The target is a bacterial transcriptional regulator of the Rrf2 family. Its site lies toward the C-terminal end, on a long helix, the loop that follows and the start of the next helix. The binder is a helical miniprotein of 93 residues. All structures here are computed, and the effect of each swap is inferred from those predictions rather than measured.

Target sequence: MLFSHSAAYAIRALVWLACQPKETRWLATDVAREERIPQPYLSKVLGTLKAEGFVNSIRGPRGGYALAEDPSRITLRRIASLFDSEDRLNECVLAYGDCGSCNSCPMSALWHDHSEAISSFLDFITIEALAMRSKHRTDAGDDTHGHA

Starting binder: GSKRKRALRELRRLARKINRFIRKSLKEVKKAKNKKKAAKKALKKLKKKFRKDFNKVFLMIMDLDEDEREEPQSLLRSILISVARFKRALRKQ

This is the structural model for those sequences.
Amino acid sequence: MLFSHSAAYAIRALVWLACQPKETRWLATDVAREERIPQPYLSKVLGTLKAEGFVNSIRGPRGGYALAEDPSRITLRRIASLFDSEDRLNECVLAYGDCGSCNSCPMSALWHDHSEAISSFLDFITIEALAMRSKHRTDAGDDTHGHA
Amino acid sequence: GSKRKRALRELRRLARKINRFIRKSLKEVKKAKNKKKAAKKALKKLKKKFRKDFNKVFLMIMDLDEDEREEPQSLLRSILISVARFKRALRKQ
Repeated sequence: MLFSHSAAYAIRALVWLACQPKETRWLATDVAREERIPQPYLSKVLGTLKAEGFVNSIRGPRGGYALAEDPSRITLRRIASLFDSEDRLNECVLAYGDCGSCNSCPMSALWHDHSEAISSFLDFITIEALAMRSKHRTDAGDDTHGHA
Repeated sequence: GSKRKRALRELRRLARKINRFIRKSLKEVKKAKNKKKAAKKALKKLKKKFRKDFNKVFLMIMDLDEDEREEPQSLLRSILISVARFKRALRKQ
């Protein structure tokens, strides 16, 4: 799995927040409902994101979470690194150790190139790009997607 | 269509810019006094310099009809493999 559950939920929450109007704030329960993430898990993830400066929160009846950093500067790598170790991202998919440590990899050289290309994708692609793609798909859609 | 041709043109331009950057950076790292520090700096510079370009071409590809994405996606993958090989070469310094 490319991301831990924590990293995946963090990315989904950030993308969802990036799709919302900038002046809006959302409770953890709102985000959890909309993204279908277990609420206690999302609260923990949002706490970590807040501590690292990706989101901020305000208490009170009109409070909630909002992005604290420009999503065009939040790469997938930055979020993945927050919840996953560097060793995990470089591990052999077959658990032989680091990628490239076995003499004759049954996955072949082609898999190695693809695996590293996926890793490089994380270094460049941003929360903003995912939000723009997600928003365009939703706006261009004709029917309800069954999110409710 | 014309969107597909434009995406391919931008991807080819990005490939040339990245290949040039990689060649220059490897030469500079090879000559550096502290090769490990120079390699780290070169990787940071690559990520910052091309972030916008990668996100632009990603969105251009996703704006294509699904049946038109194969060649642009393959080209983007080739560029990402070049970056991956660069990162591997830097670790050997």

Helices 2 and 3 of the binder face a mixed surface that includes the target's nonpolar Phe121, Phe124 and Ile125 and acidic Asp113, Glu116 and Asp123. Each variant is made from, and compared with, the parent sequence, meaning the best design up to that point. Swaps are always in the binder.

With Phe58Lys, the binder likely ranks far below the parent sequence. In helix 2, Phe58 rests against the target's Phe121, Ile125, Ala129 and Leu130, whereas the lysine variant has no reliably modelled placement on the target. This nonpolar patch probably needs a hydrophobic partner and offers little to offset the burial of a charge.

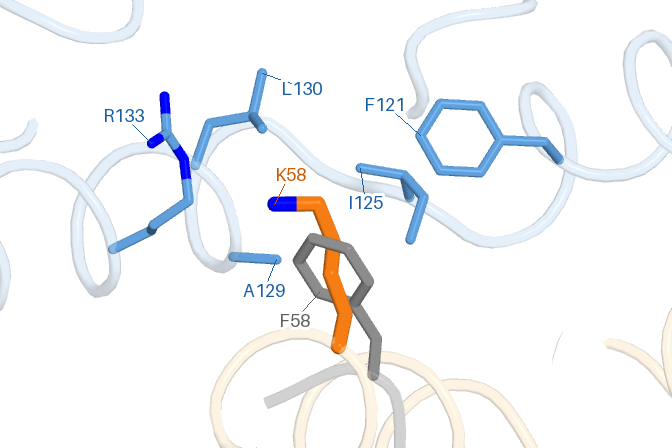
Phe58Lys near the target's Phe121, Ile125, Ala129 and Leu130, with the old side chain gray, the new one orange and target residues blue. These views use one predicted model apiece and draw its polar contacts as dashes; the discussion ignores those that don't recur across predictions.

Introducing Leu80Tyr and Ala84Met in helix 3 is predicted to lower binding sharply. Tyr80 keeps leucine's contacts with the target's Ala117, Ser120 and Phe121 and adds a backbone hydrogen bond to Ser120. Met84 lies against Glu116, as alanine does, and also reaches Ser119. These contacts do not explain the loss. Extra bulk between the helices may be responsible, but neither swap can be singled out.

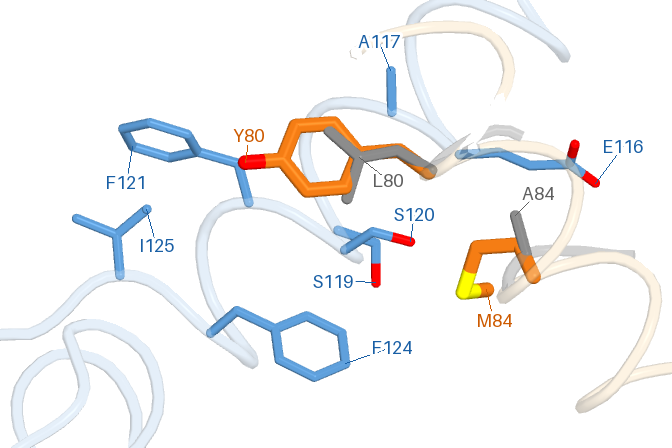
Leu80Tyr and Ala84Met beside the target's Glu116, Ala117, Ser119, Ser120 and Phe121.

When Ala84Asn is made alone, predicted binding stays put. Asparagine preserves the contact with the target's Glu116 and hydrogen-bonds to Ser119, while the binder's backbone at positions 80 and 84 bonds to Ser120. The new bonds may only repay the cost of stripping water from polar groups.

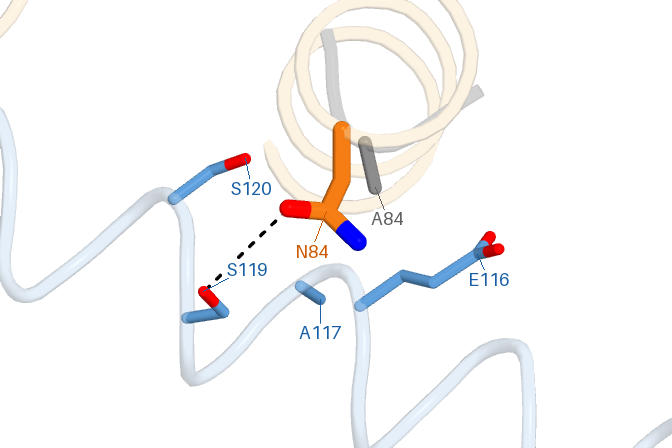
Ala84Asn with the target's Glu116, Ala117, Ser119 and Ser120.

For Arg85Val with Arg88Lys, the affinity prediction points down. In the parent's helix 3, Arg85 forms a salt bridge with the target's Asp113, and Arg88 pairs with Glu116 and hydrogen-bonds to His112. Neither replacement holds a lasting contact. Valine has no charge, and lysine lacks arginine's broad hydrogen-bonding group, so the combined loss of these links is a plausible cause.

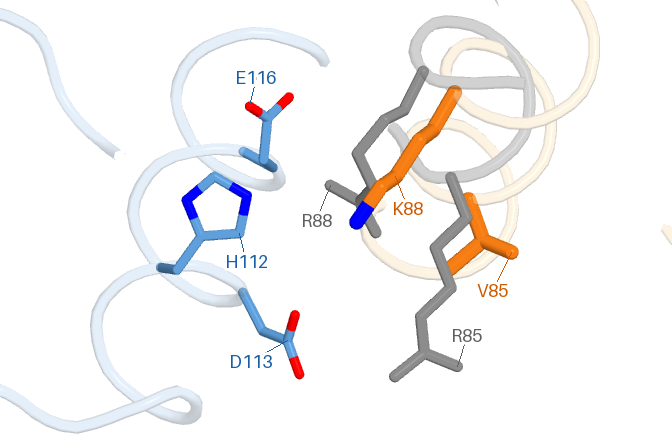
Arg85Val and Arg88Lys opposite the target's His112, Asp113 and Glu116.

Once Phe58His is made, the binder is expected to grip the target much more loosely than the parent does. Histidine still meets the target's Phe121 and Ile125 but gives up Ala129 and Leu130. Together with the lysine result, this suggests that a ring alone is insufficient and that the patch favors the size and nonpolar character of phenylalanine.

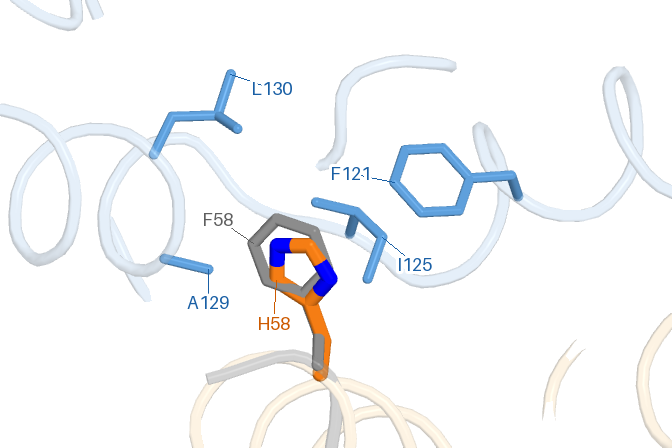
Phe58His among the target's Phe121, Ile125, Ala129 and Leu130.

The Val83Gln variant is predicted to rank far below the parent. Val83, in helix 3, only grazes the target's Ser120 and Phe124, yet with glutamine the complex cannot be modelled with confidence. A longer polar side chain may simply not fit here, although the light original contacts give little warning.

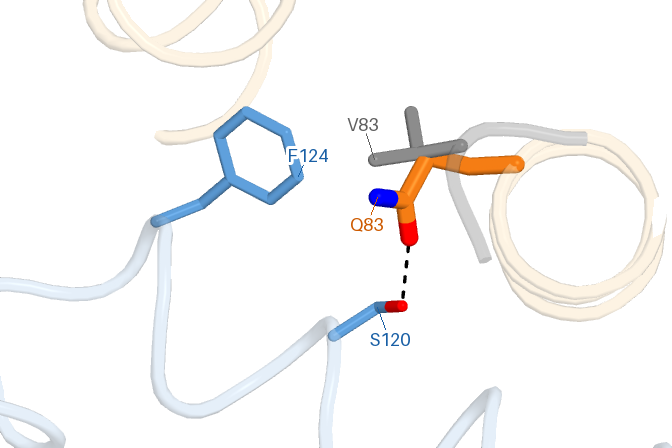
Val83Gln next to the target's Ser120 and Phe124.

Introducing Ala84Gly is expected to raise binding. Alanine's contact with the target's Glu116 disappears, and the backbone at binder positions 80 and 84 hydrogen-bonds to Ser120. The binder's Val83 now settles against Ser120, and its Lys87 bonds to Ser119. Asparagine made similar backbone bonds without a gain, so glycine's advantage may be a close approach between helices with no side chain to accommodate. This variant becomes the parent sequence.

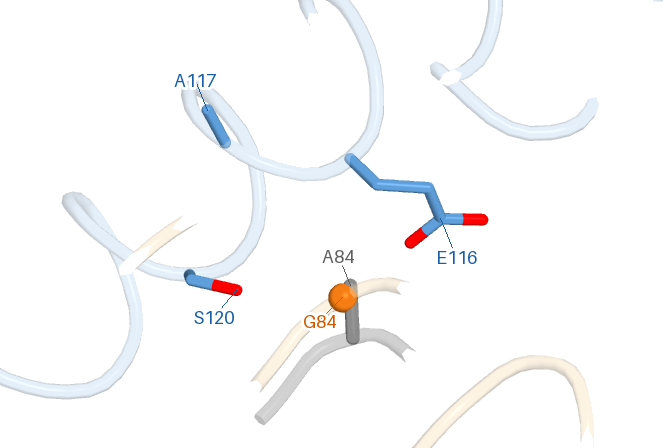
Ala84Gly facing the target's Glu116, Ala117 and Ser120.

With Asn55Leu and Leu59Phe in helix 2, predicted binding falls steeply. Asn55 hydrogen-bonds to the backbone of the target's Phe124 and Thr126, and also to the Thr126 side chain, while Leu59 lies on Ala129 and Met132. The variant yields no trustworthy binding arrangement. Leucine's side chain cannot make asparagine's bonds, and phenylalanine adds bulk, so either swap could contribute.

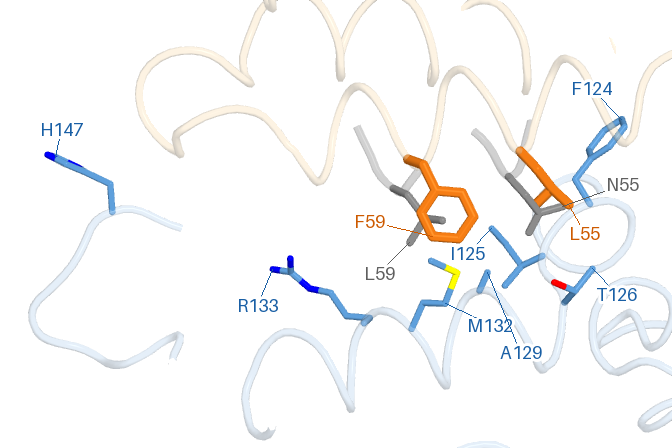
Asn55Leu and Leu59Phe near the target's Phe124, Thr126, Ala129 and Met132.

The affinity forecast for Lys17Glu with Asp63Asn is flat. Position 17, in helix 1, has no persistent target contact with either charge. In helix 2, Asn63 brushes the target's His136, where aspartate had no regular partner. Both positions appear peripheral. The salt bridge from the binder's Arg88 to the target's Glu116 also lapses without evident cost, and the parent is retained.

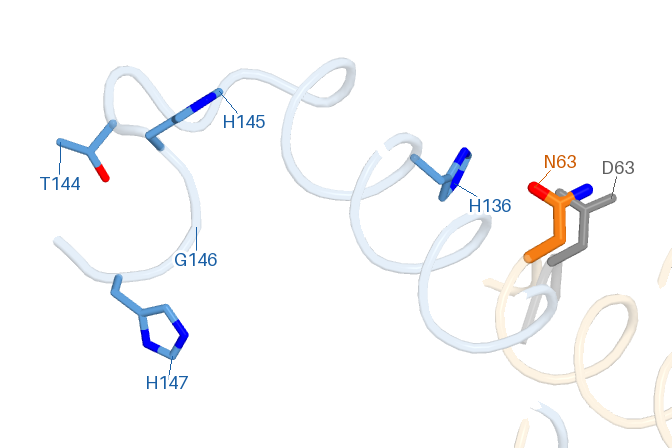
Asp63Asn near the target's His136 and residues Thr144 to His147.

Once Val83Ser is made, the binder is expected to hold on about as tightly as the parent. Valine now sits against the target's Ser120 and Phe124, and serine only skims them. Since this small polar residue is tolerated, the earlier difficulty with glutamine probably reflects size more than polarity alone.

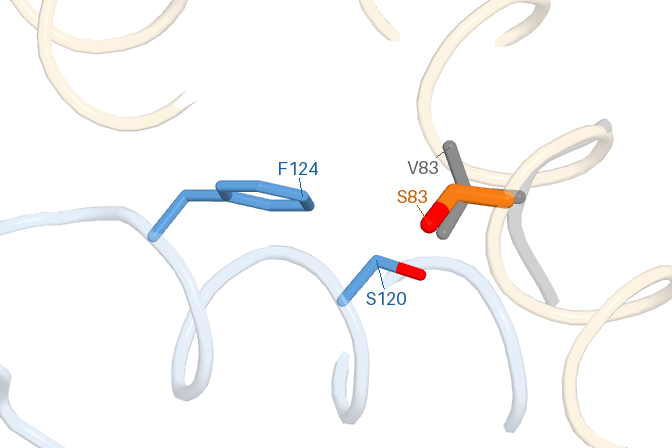
Val83Ser beside the target's Ser120 and Phe124.

With Lys47Ala and Val83Ser together, the binder likely ranks below the parent. Lys47, in helix 2, lies along the target's Asp123 and forms a salt bridge with it, whereas alanine makes only slight contact with Phe124. Ser83 again touches lightly. The binder's Lys87 also loses its bond to the target's Ser119, and its Arg91 loses a salt bridge to Glu116. Because Val83Ser alone is neutral, shortening residue 47 is the likely cause, at least in this combination.

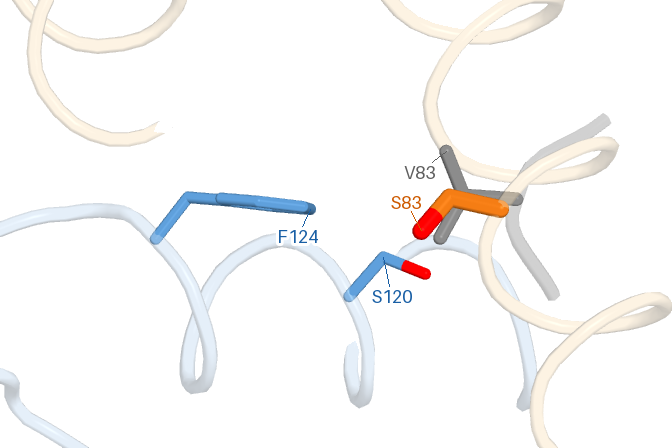
Val83Ser, here made together with Lys47Ala, with the target's Ser120 and Phe124.

Introducing Leu46Ile is predicted to leave binding intact. This helix 2 leucine leans on the target's Phe124, and isoleucine, which branches closer to the backbone, scarcely reaches the ring. The exact fit here seems to matter little.

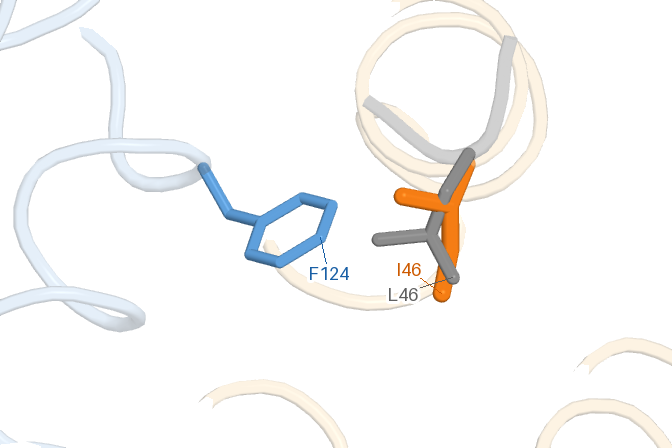
Leu46Ile next to the target's Phe124.

When Leu11Ala and Lys47Leu are combined, predicted binding goes up. Position 11, in helix 1, has no sustained target contact before or after. Leu47 gives up the salt bridge but lies against both Asp123 and Phe124 of the target. The binder's Arg51 moves from the target's Ser72 and like-charged Arg73 toward Thr75 and Phe124, and its Phe54 gains contact with Ile125. Read alongside the alanine result, this suggests that position 47 needs enough side chain to cover the surface more than it needs a charge. An indirect contribution from Leu11Ala cannot be excluded. Both swaps join Gly84 in the new parent sequence.

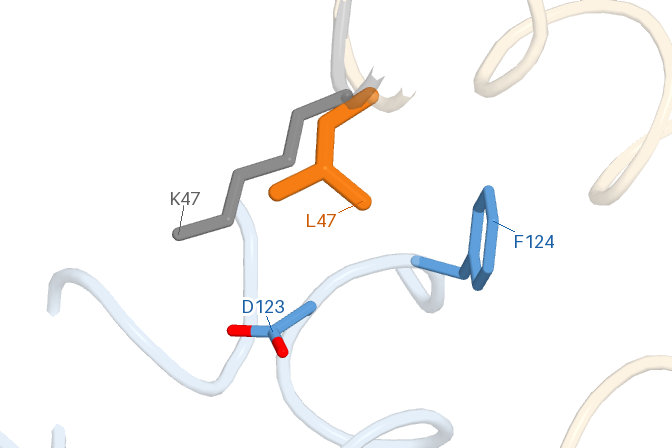
Lys47Leu at the target's Asp123 and Phe124.

For Asp67Ser, the affinity prediction is essentially unchanged. Neither residue at this helix 3 position engages the target consistently. The binder's Leu46 loses contact with the target's Phe124, again suggesting that this contact is a minor one.

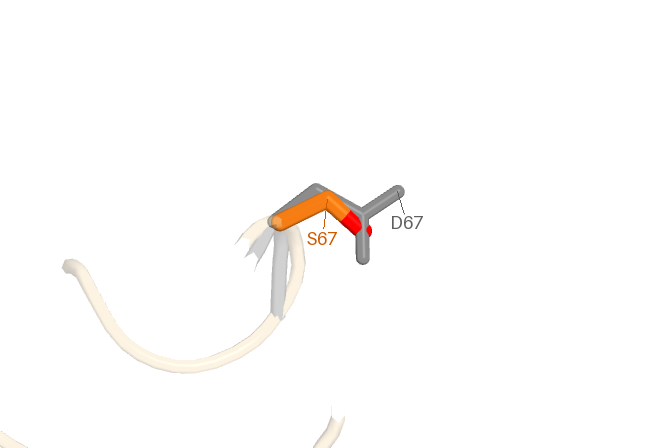
Asp67Ser with the old binder laid onto the new pose and no target residue near enough to draw.

Once Arg91Lys is made, the modelled grip is about as tight as the parent's. Arg91, at the end of helix 3, forms a salt bridge with the target's Glu116, while lysine merely brushes Asn90. An ion pair at the edge of an interface competes with water, which may explain why this one is dispensable.

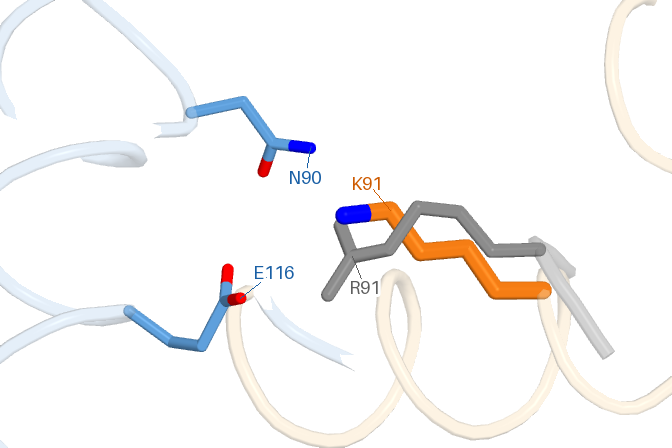
Arg91Lys with the target's Asn90 and Glu116.

With Asn55Arg, the binder likely ranks far below the parent. Arginine keeps the contact with the target's Ala129 and gains a salt bridge to Glu128, but abandons the hydrogen bonds to Phe124 and Thr126. The binder's Leu46, Arg51 and Leu59 also lose contacts. The short amide of asparagine appears to hold helix 2 against the target loop in a way that neither arginine nor the earlier leucine can reproduce.

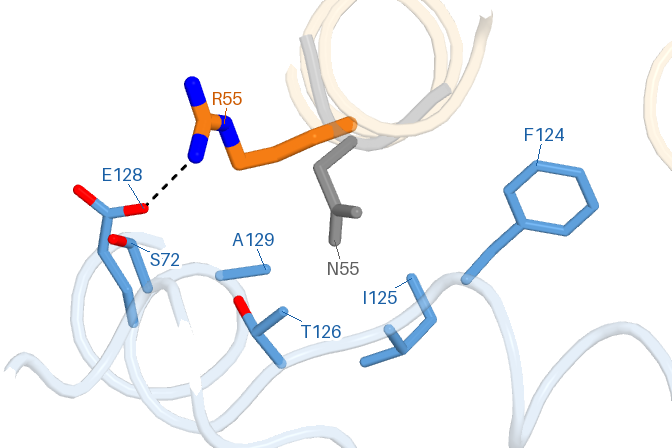
Asn55Arg near the target's Phe124, Thr126, Glu128 and Ala129.

Introducing Ile81Phe in helix 3 is expected to leave binding much as it is. Isoleucine contacts the target's Asp113, and the larger ring extends to His114 and Ala117 as well. The binder's Arg85 loses its salt bridge to Asp113, however, so the gain and loss may cancel.

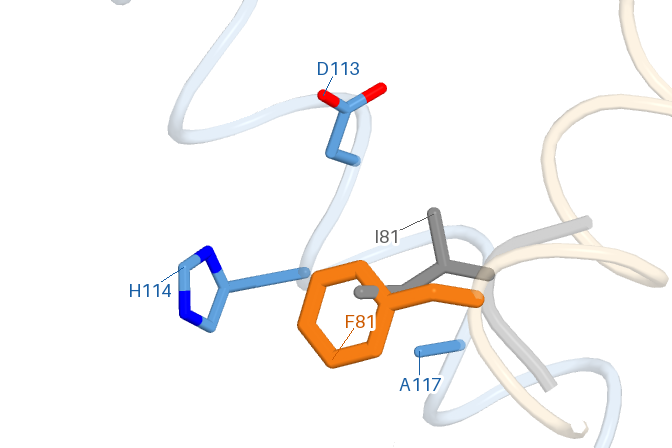
Ile81Phe against the target's Asp113, His114 and Ala117.

With Leu59Phe and Gly84Ala, predicted binding drops markedly. Phe59 retains leucine's contacts with the target's Met132 and Arg133 but trades Ala129 for His136. Ala84 returns to Glu116, and the backbone bonds from binder positions 80 and 84 to Ser120 vanish, along with the packing of Ile81 and Val83. Undoing the favorable glycine swap probably accounts for some of the loss. Phe59 appears in both this variant and an earlier poor one, but is never tested alone.

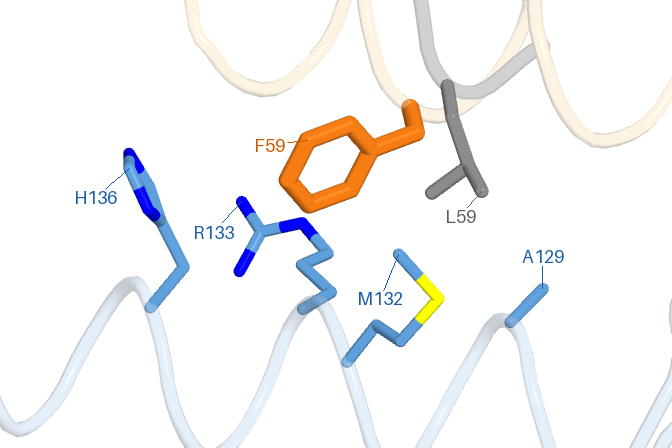
Leu59Phe with the target's Ala129, Met132, Arg133 and His136.

The best design overall carries Leu11Ala, Lys47Leu and Ala84Gly. It is predicted to bind far better than the starting design, and its interface is modelled with confidence.

Final binder: GSKRKRALREARRLARKINRFIRKSLKEVKKAKNKKKAAKKALKKLLKKFRKDFNKVFLMIMDLDEDEREEPQSLLRSILISVGRFKRALRKQ

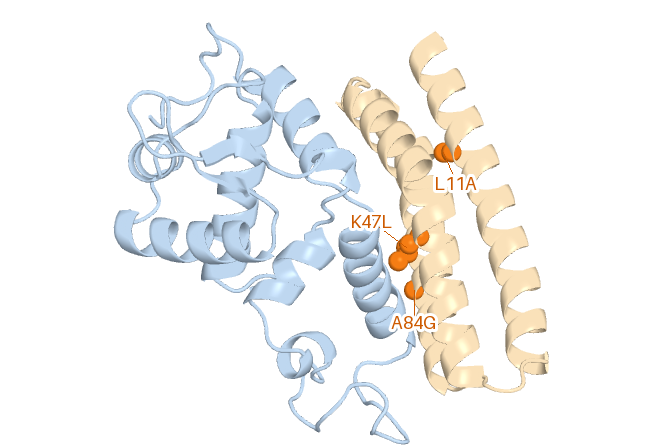
The final complex, with the target pale blue, the binder pale orange and the side chains that differ from the start as orange spheres.

For this target, the predictions favor a binder whose helix 2 combines nonpolar packing with a precise polar anchor. Phenylalanine at binder position 58 suits the patch around the target's Ile125, and asparagine at 55 supplies hydrogen bonds to the backbone of Phe124 and Thr126. Leucine at 47, tested together with Ala11, covers the target's Asp123 and Phe124, and leucine remains the safer choice at 59. Helix 3 is favored when it lies close to the target's Ser120, with glycine at 84, a small residue at 83 and leucine retained at 80. Its arginines face the target's acidic residues, and although individual salt bridges seem expendable, replacing Arg85 and Arg88 together is disfavored. The predictions also argue against lysine or histidine at 58, loss of the amide at 55, alanine at 47 alongside Ser83, glutamine at 83, and joint enlargement of 80 and 84.